The target is a bacterial thioredoxin, with the sequence: MIQLESEQQFKDLKNDNTVFLFSANWCGDCRVIEPGLPELEEKYSQFKFVKVDRDEFIDLAIEHDIMGIPSFLVFQDGKQVGSYIGKERKTIEQIDTFLSQF

The starting design is an 86-residue minibinder: DIIVAMIAVDVTRGIVRAKVLESEEYKRIIKEKLDELKKNITRENAARILGELINIFRNKGINSPLVIQEEGDHLTFLVRFYRLHQ

The site on the target includes a helix bearing hydrophobic Ile58 and Ile62, bordered by acidic Asp55, Asp59, Glu63 and Asp65. Loops also supply Trp26, Arg54, Met67 and Lys87. The binder meets this surface with four strands, and its Ile68 makes a backbone hydrogen bond to target Lys87.

All structures and outcomes here come from computation, with nothing measured in the laboratory. Each step alters the best design so far, called the parent sequence.

Is binding preserved in the A8T variant? No, it is predicted to fall sharply. Binder Ala8, on the first strand, rests against target Ile58 and Ile62, whereas the variant cannot be placed reliably on the target. A polar side chain branching close to the backbone may fit this spot poorly.

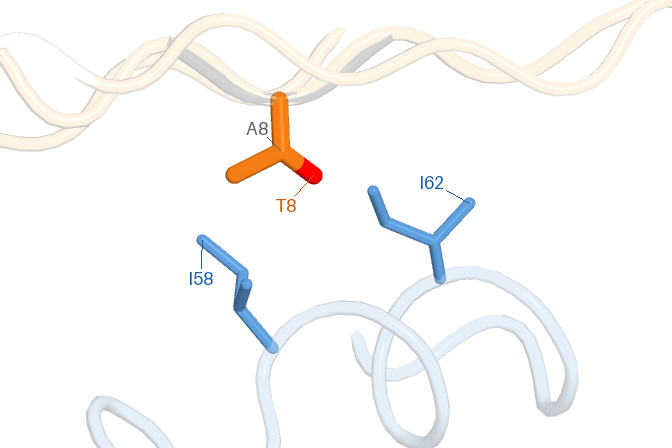
A8T is overlaid on the parent's pose, with the old side chain gray, the new one orange, and target Ile58 and Ile62 blue. Each close-up shows one of several predicted models, with close polar atoms joined by dashes; only those that persist from model to model count as bonds in the text.

Would you estimate that R17L with V67L improves, impairs or maintains binding? The pair is predicted to impair it severely. On the binder's second strand, Arg17 forms a salt bridge with target Asp59 and touches Ile62; on its third, Val67 lies against target Met67 and Lys87. No dependable complex emerges, so either the lost charge or the added bulk could be responsible.

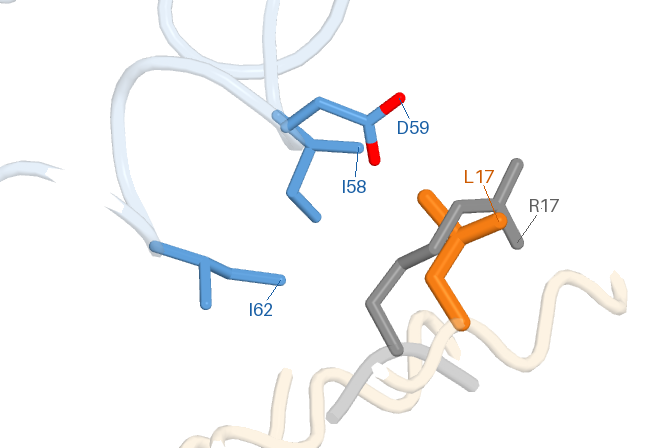
R17L is shown beside target Ile58, Asp59 and Ile62.

Does E71F make this a better or a worse binder? A much worse one, by prediction. Binder Glu71, on the third strand, touches target Trp26 and Cys27, hydrogen bonds to the Gly28 backbone and pairs with Arg31. Phenylalanine can make neither polar interaction, which may be why the variant has no convincing placement.

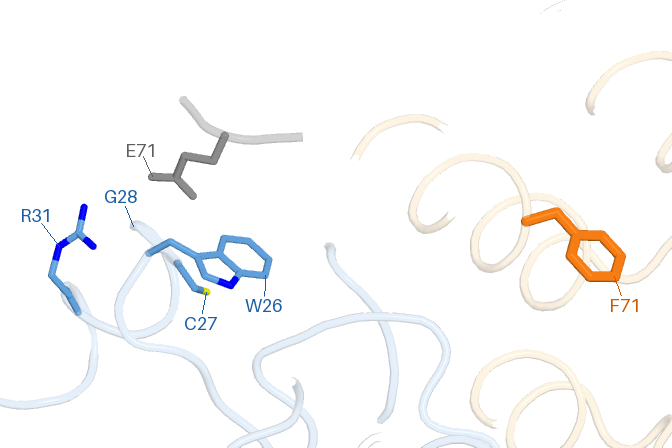
E71F is overlaid on the parent's pose near target Trp26, Cys27, Gly28 and Arg31.

If you try R13K with H74V, what outcome do you anticipate? A steep decline in computed binding. Arg13, in a binder loop, touches target Asp55 and hydrogen bonds to its backbone, while binder His74, on the fourth strand, leans on target Trp26. Both replacements are shorter, but the variant's position is uncertain and their effects are entangled.

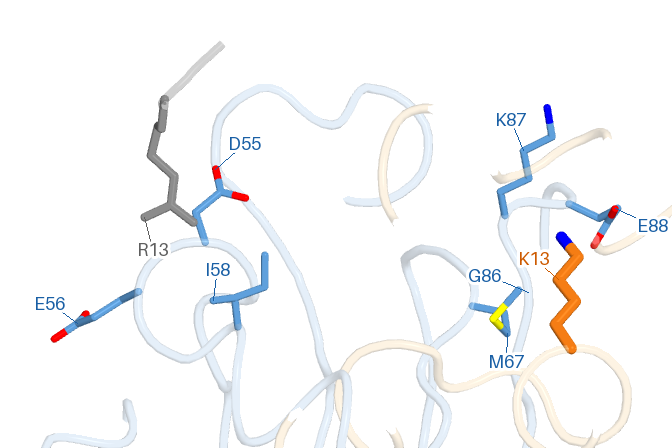
R13K is overlaid on the parent's pose, with target Asp55, Ile58, Met67 and Lys87 among the residues drawn.

Relative to the parent sequence, does R13K alone bind more tightly or more loosely? More loosely in the prediction, again without a trustworthy pose. Lysine keeps the charge, so the shape and hydrogen bonding of arginine probably matter at target Asp55. The loss is milder than in the previous step, suggesting that H74V adds harm there.

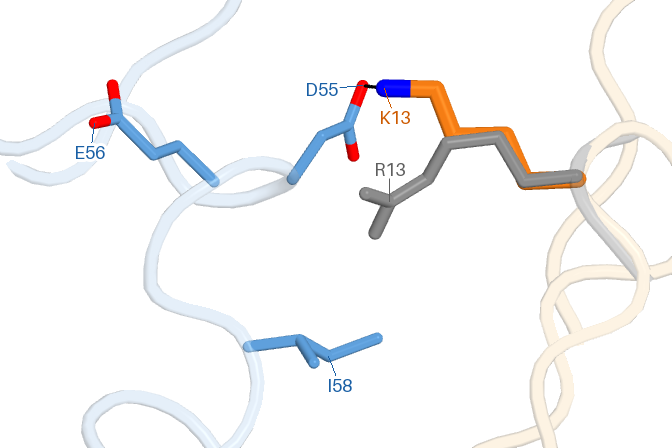
R13K appears beside target Asp55, Glu56 and Ile58.

Does binding hold up with H74Y? No, modelled binding is reduced. Binder His74 touches target Trp26, but where tyrosine would sit is unresolved. Its longer, hydroxyl-tipped side chain may be awkward here.

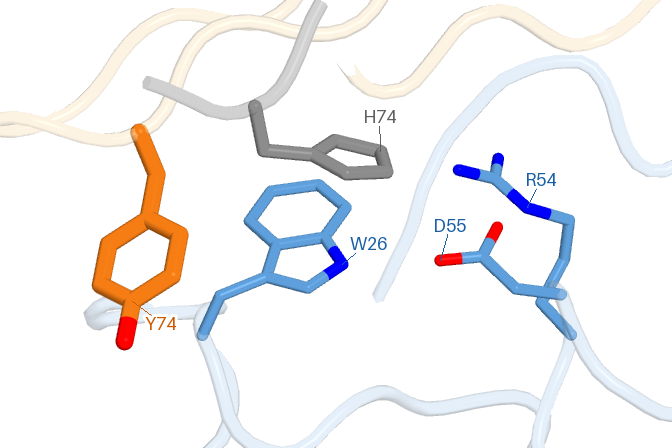
H74Y is shown with target Trp26, Arg54 and Asp55.

Is P65E likely to improve, impair or maintain binding? It is expected to improve it, and the change is carried forward. On the binder's third strand, Pro65 only grazes target Met67, whereas glutamate settles against it. Binder Lys19 also gains contact with target Ile62. Replacing proline may let the strand adopt a more suitable shape.

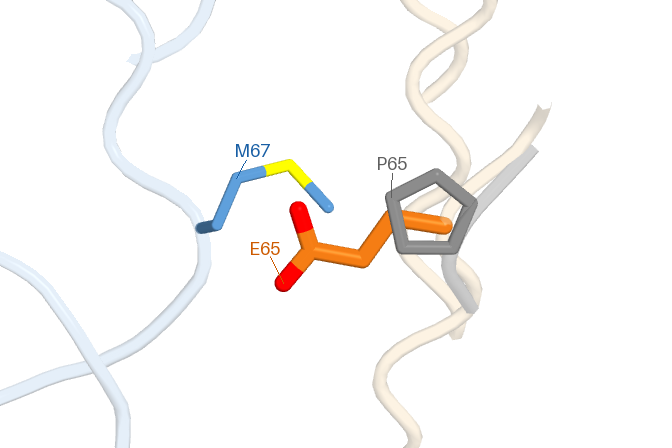
P65E is shown next to target Met67.

Would you judge the E71M variant a better or a worse binder? Far worse, as computed, with no reliable bound arrangement. Methionine could in principle lie along target Trp26 and Cys27 as binder Glu71 does, but it is a poor substitute in the hydrogen bond to target Gly28. As with phenylalanine, losing that bond is a plausible cause.

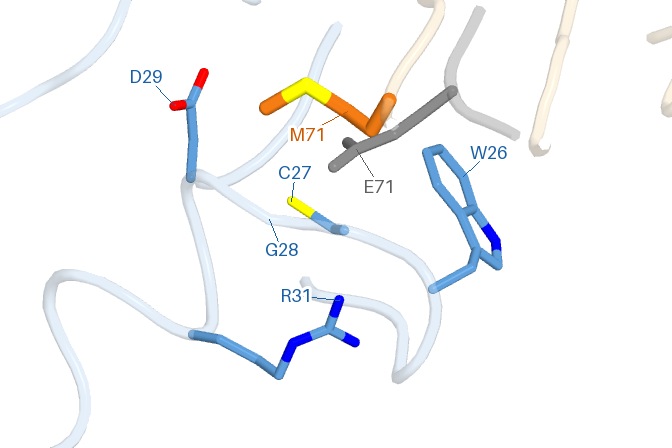
E71M appears with target Trp26, Cys27, Gly28, Asp29 and Arg31.

What do you anticipate from L78F? An improvement in predicted binding, so it joins the parent sequence. On the binder's fourth strand, Leu78 reaches only target Met67, while phenylalanine also reaches Arg54, Ile58 and Ile66. The broader ring seems to fill available space, outweighing the lost contact between binder Glu65 and target Met67.

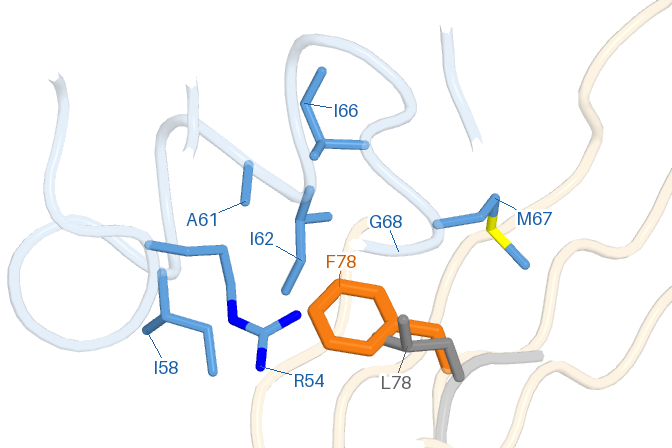
L78F is shown among target residues including Arg54, Ile58, Ile66 and Met67.

Is the A8Y variant a tighter or a looser binder than the parent sequence? Looser, the prediction says. Binder Ala8 touches target Ile58 and Ile62, but tyrosine keeps only Ile58. Binder Phe78 trades target Arg54 for Ile62, and binder Glu65 regains target Met67. With its present neighbours, the large ring may fit awkwardly.

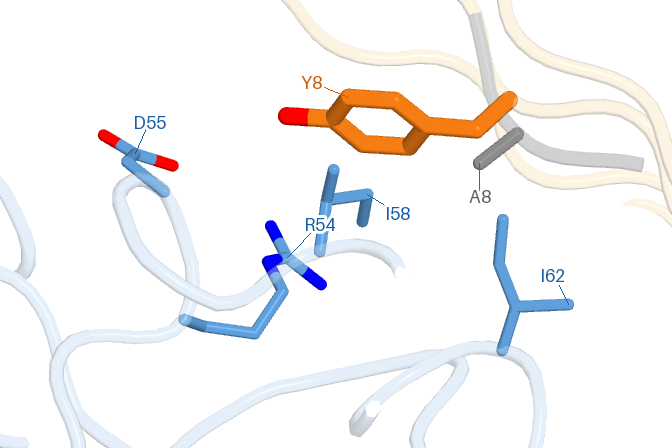
A8Y appears beside target Arg54, Asp55, Ile58 and Ile62.

Is binding preserved when A18W and H74F come together? No, it is predicted to drop greatly. Binder position 18, on the second strand, hardly meets target Ile62 with either residue, and binder Phe74 keeps histidine's contact with target Trp26. Elsewhere, binder Lys19 loses target Ile62 and binder Phe78 loses target Ile58. These shifts do not readily explain so large a fall.

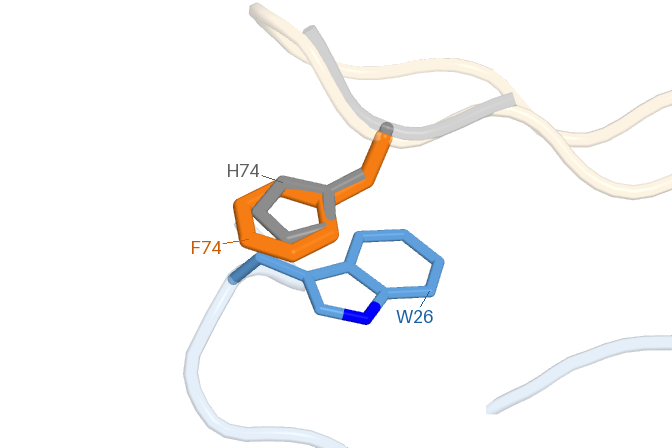
H74F is shown against target Trp26.

Do you expect E71D to improve, impair or maintain binding? It impairs modelled binding. Binder Asp71 keeps the hydrogen bond to target Gly28 and the contact with Trp26, but no longer reaches Cys27. Binder Phe78 also loses target Ile58. The penalty is smaller than for the nonpolar replacements, suggesting that both the carboxylate and its reach count.

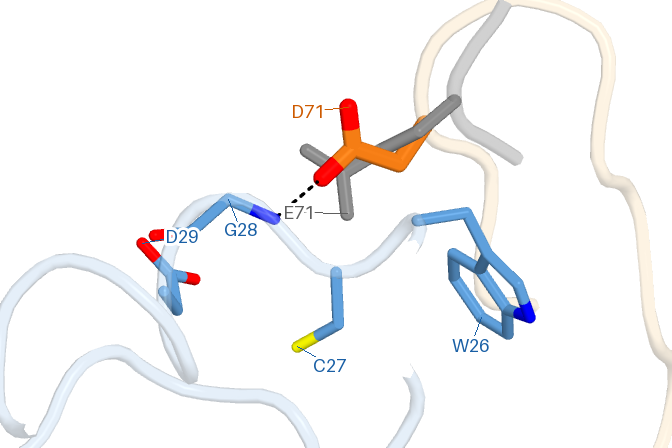
E71D appears with target Trp26, Cys27, Gly28 and Asp29.

Do M6K and A8Y together give a better or a worse binder? A far better one in the prediction, and both changes are kept. On the first strand, binder Met6 simply touches target Ile62 and Asp65. Lysine still touches Ile62, but also forms a salt bridge with Asp65 and hydrogen bonds to the backbones of Ile62 and Glu63. Binder Tyr8 meets target Arg54, Ile58 and Ile62, hydrogen bonding to Arg54.

Around them, binder Arg13 and Lys19 gain salt bridges to target Asp55 and Glu63 respectively, and binder Ile15 reaches target Ile58, although binder Lys19 and Phe78 give up some packing. Since A8Y alone harms the same parent sequence, M6K makes the difference, probably by matching the acidic border. Whether lysine needs the tyrosine is untested.

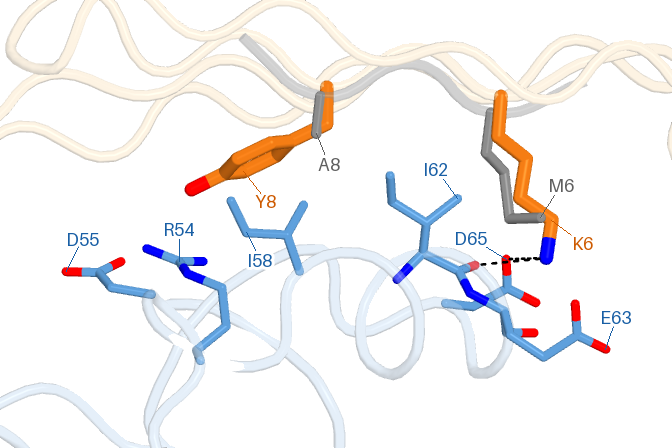
M6K and A8Y are shown with target Arg54, Asp55, Ile58, Ile62, Glu63 and Asp65.

If you try L50I, what happens to binding? Essentially no change is predicted, and the parent sequence stays. Position 50 lies in the binder's second helix, where neither leucine nor the similarly hydrophobic isoleucine makes lasting contact with the target.

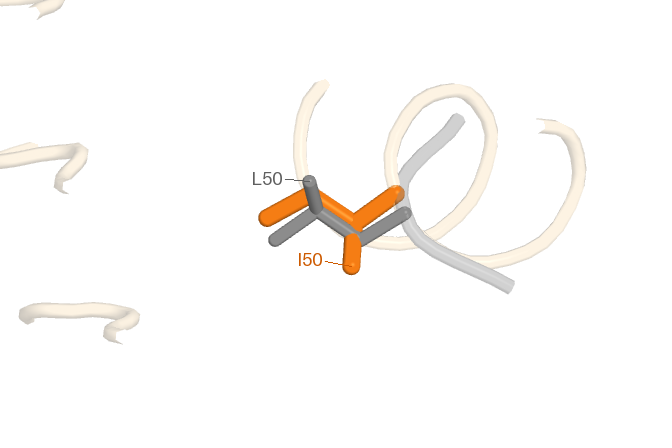
L50I is shown with no target residue close enough to draw.

Compared with the parent sequence, is Y8D tighter or looser? Much looser, as modelled. Binder Asp8 forms a salt bridge with target Arg54 and still touches Ile58 and Ile62. However, binder Arg13 loses its hydrogen bond to target Asp55, binder Ile15 leaves target Ile58, and binder Glu71 comes near the like-charged target Asp29. Placing a charge against the isoleucines may cost more than the bridge returns.

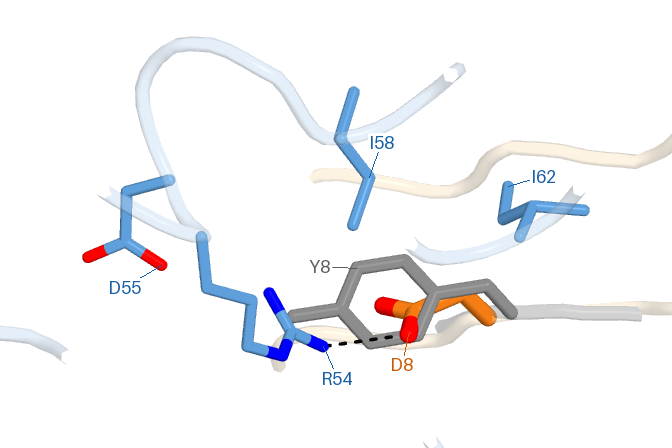
Y8D appears beside target Arg54, Asp55, Ile58 and Ile62.

Is binding preserved with H74F alone? Yes, predicted binding is essentially preserved, though the change is not adopted. Binder Phe74 lies against target Trp26 as histidine does, while binder Arg80 loses a salt bridge to target Asp65. A ring without tyrosine's hydroxyl appears acceptable. This casts suspicion on A18W in the earlier pair, although the parent sequence differs.

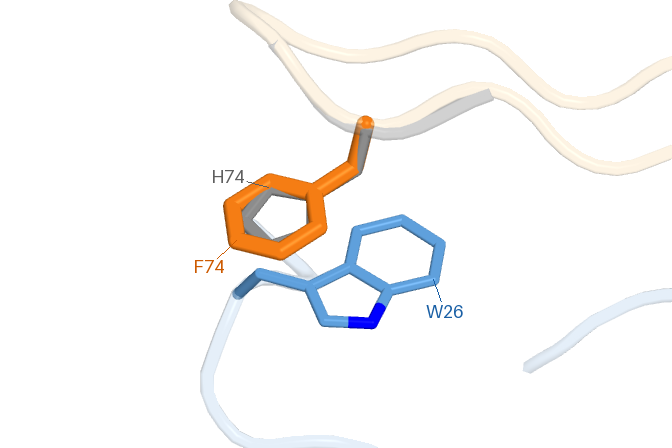
The single change H74F is shown beside target Trp26.

Would F78I improve, impair or maintain binding? It is expected to impair it greatly. Binder Phe78 spans target Ile62, Asp65, Ile66 and Met67, while isoleucine retains only Met67. Binder Arg80 also stops resting on target Asp65. Like leucine, isoleucine seems too small to cover this patch.

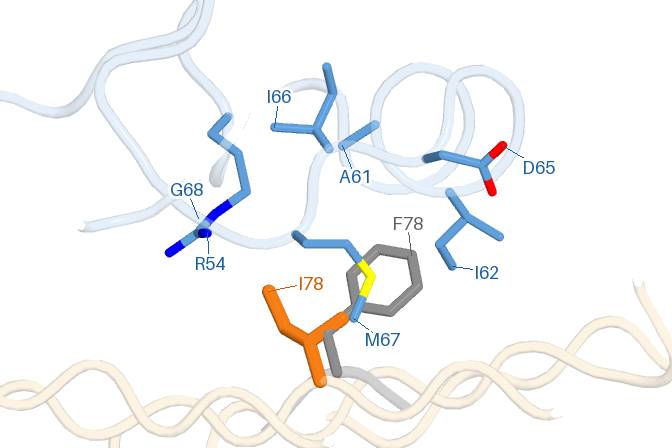
F78I is shown among target residues including Ile62, Asp65, Ile66 and Met67.

Does R17L alone yield a better or a worse binder? Neither; computed binding stays comparable, and arginine remains. Binder Leu17 gives up the salt bridge to target Asp59 but touches Ile58 as well as Ile62. Binder Tyr8 lets go of target Arg54, which hydrogen bonds to binder Thr76 instead, and binder Ile15 loses target Ile58. The gains may offset the losses. V67L thus looks the likelier culprit in the earlier pair, though it is never tested alone.

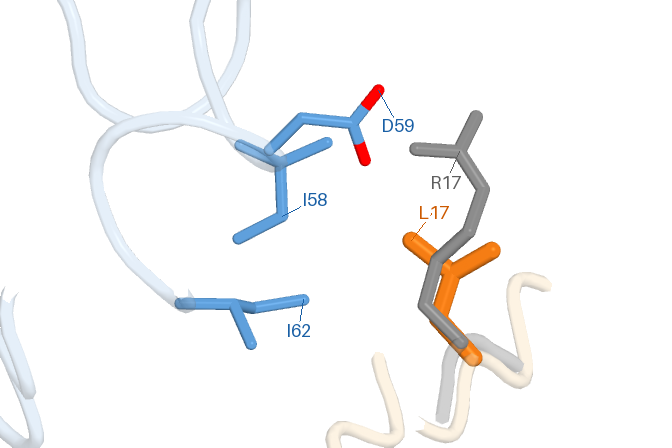
The single change R17L appears with target Ile58, Asp59 and Ile62.

The best design carries M6K, A8Y, P65E and L78F. It has a confidently modelled interface and is predicted to bind far better than the start. Its sequence is: DIIVAKIYVDVTRGIVRAKVLESEEYKRIIKEKLDELKKNITRENAARILGELINIFRNKGINSELVIQEEGDHLTFFVRFYRLHQ

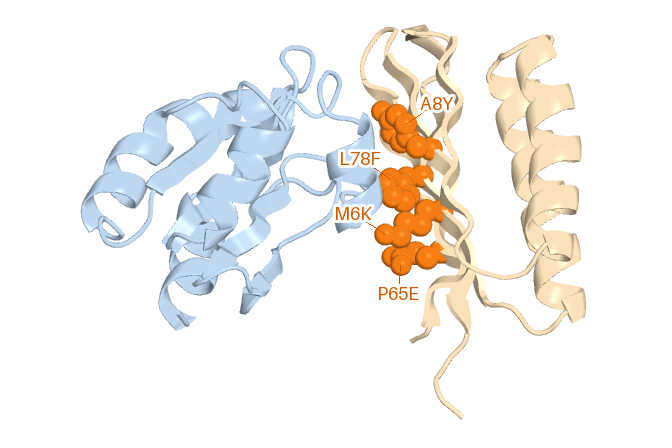
The final complex shows the target in pale blue and the binder in pale orange, with the side chains changed from the start as orange spheres.

Against this target, the predictions favor a binder that covers the hydrophobic centre and places positive charges along the acidic border. Binder position 78 does best with phenylalanine spread over target Ile62, Ile66 and Met67. Lysine at binder position 6, reaching target Asp65 and the nearby backbone, is favored in combination with tyrosine at 8. Toward the edges, the predictions prefer binder Arg13 at target Asp55, binder Glu71 at the backbone of target Gly28, and glutamate over proline at binder position 65. There is more freedom at binder position 74, where histidine or phenylalanine can meet target Trp26, and at 17, which accepts arginine or leucine.

In the binder, the predictions argue against smaller aliphatic residues at 78, nonpolar or shorter ones at 71, lysine at 13 and tyrosine at 74. At position 8 they disfavor threonine, aspartate, and tyrosine without Lys6. They also suggest caution with valine at 74 and extra bulk at 18 or 67, though that evidence comes only from paired changes.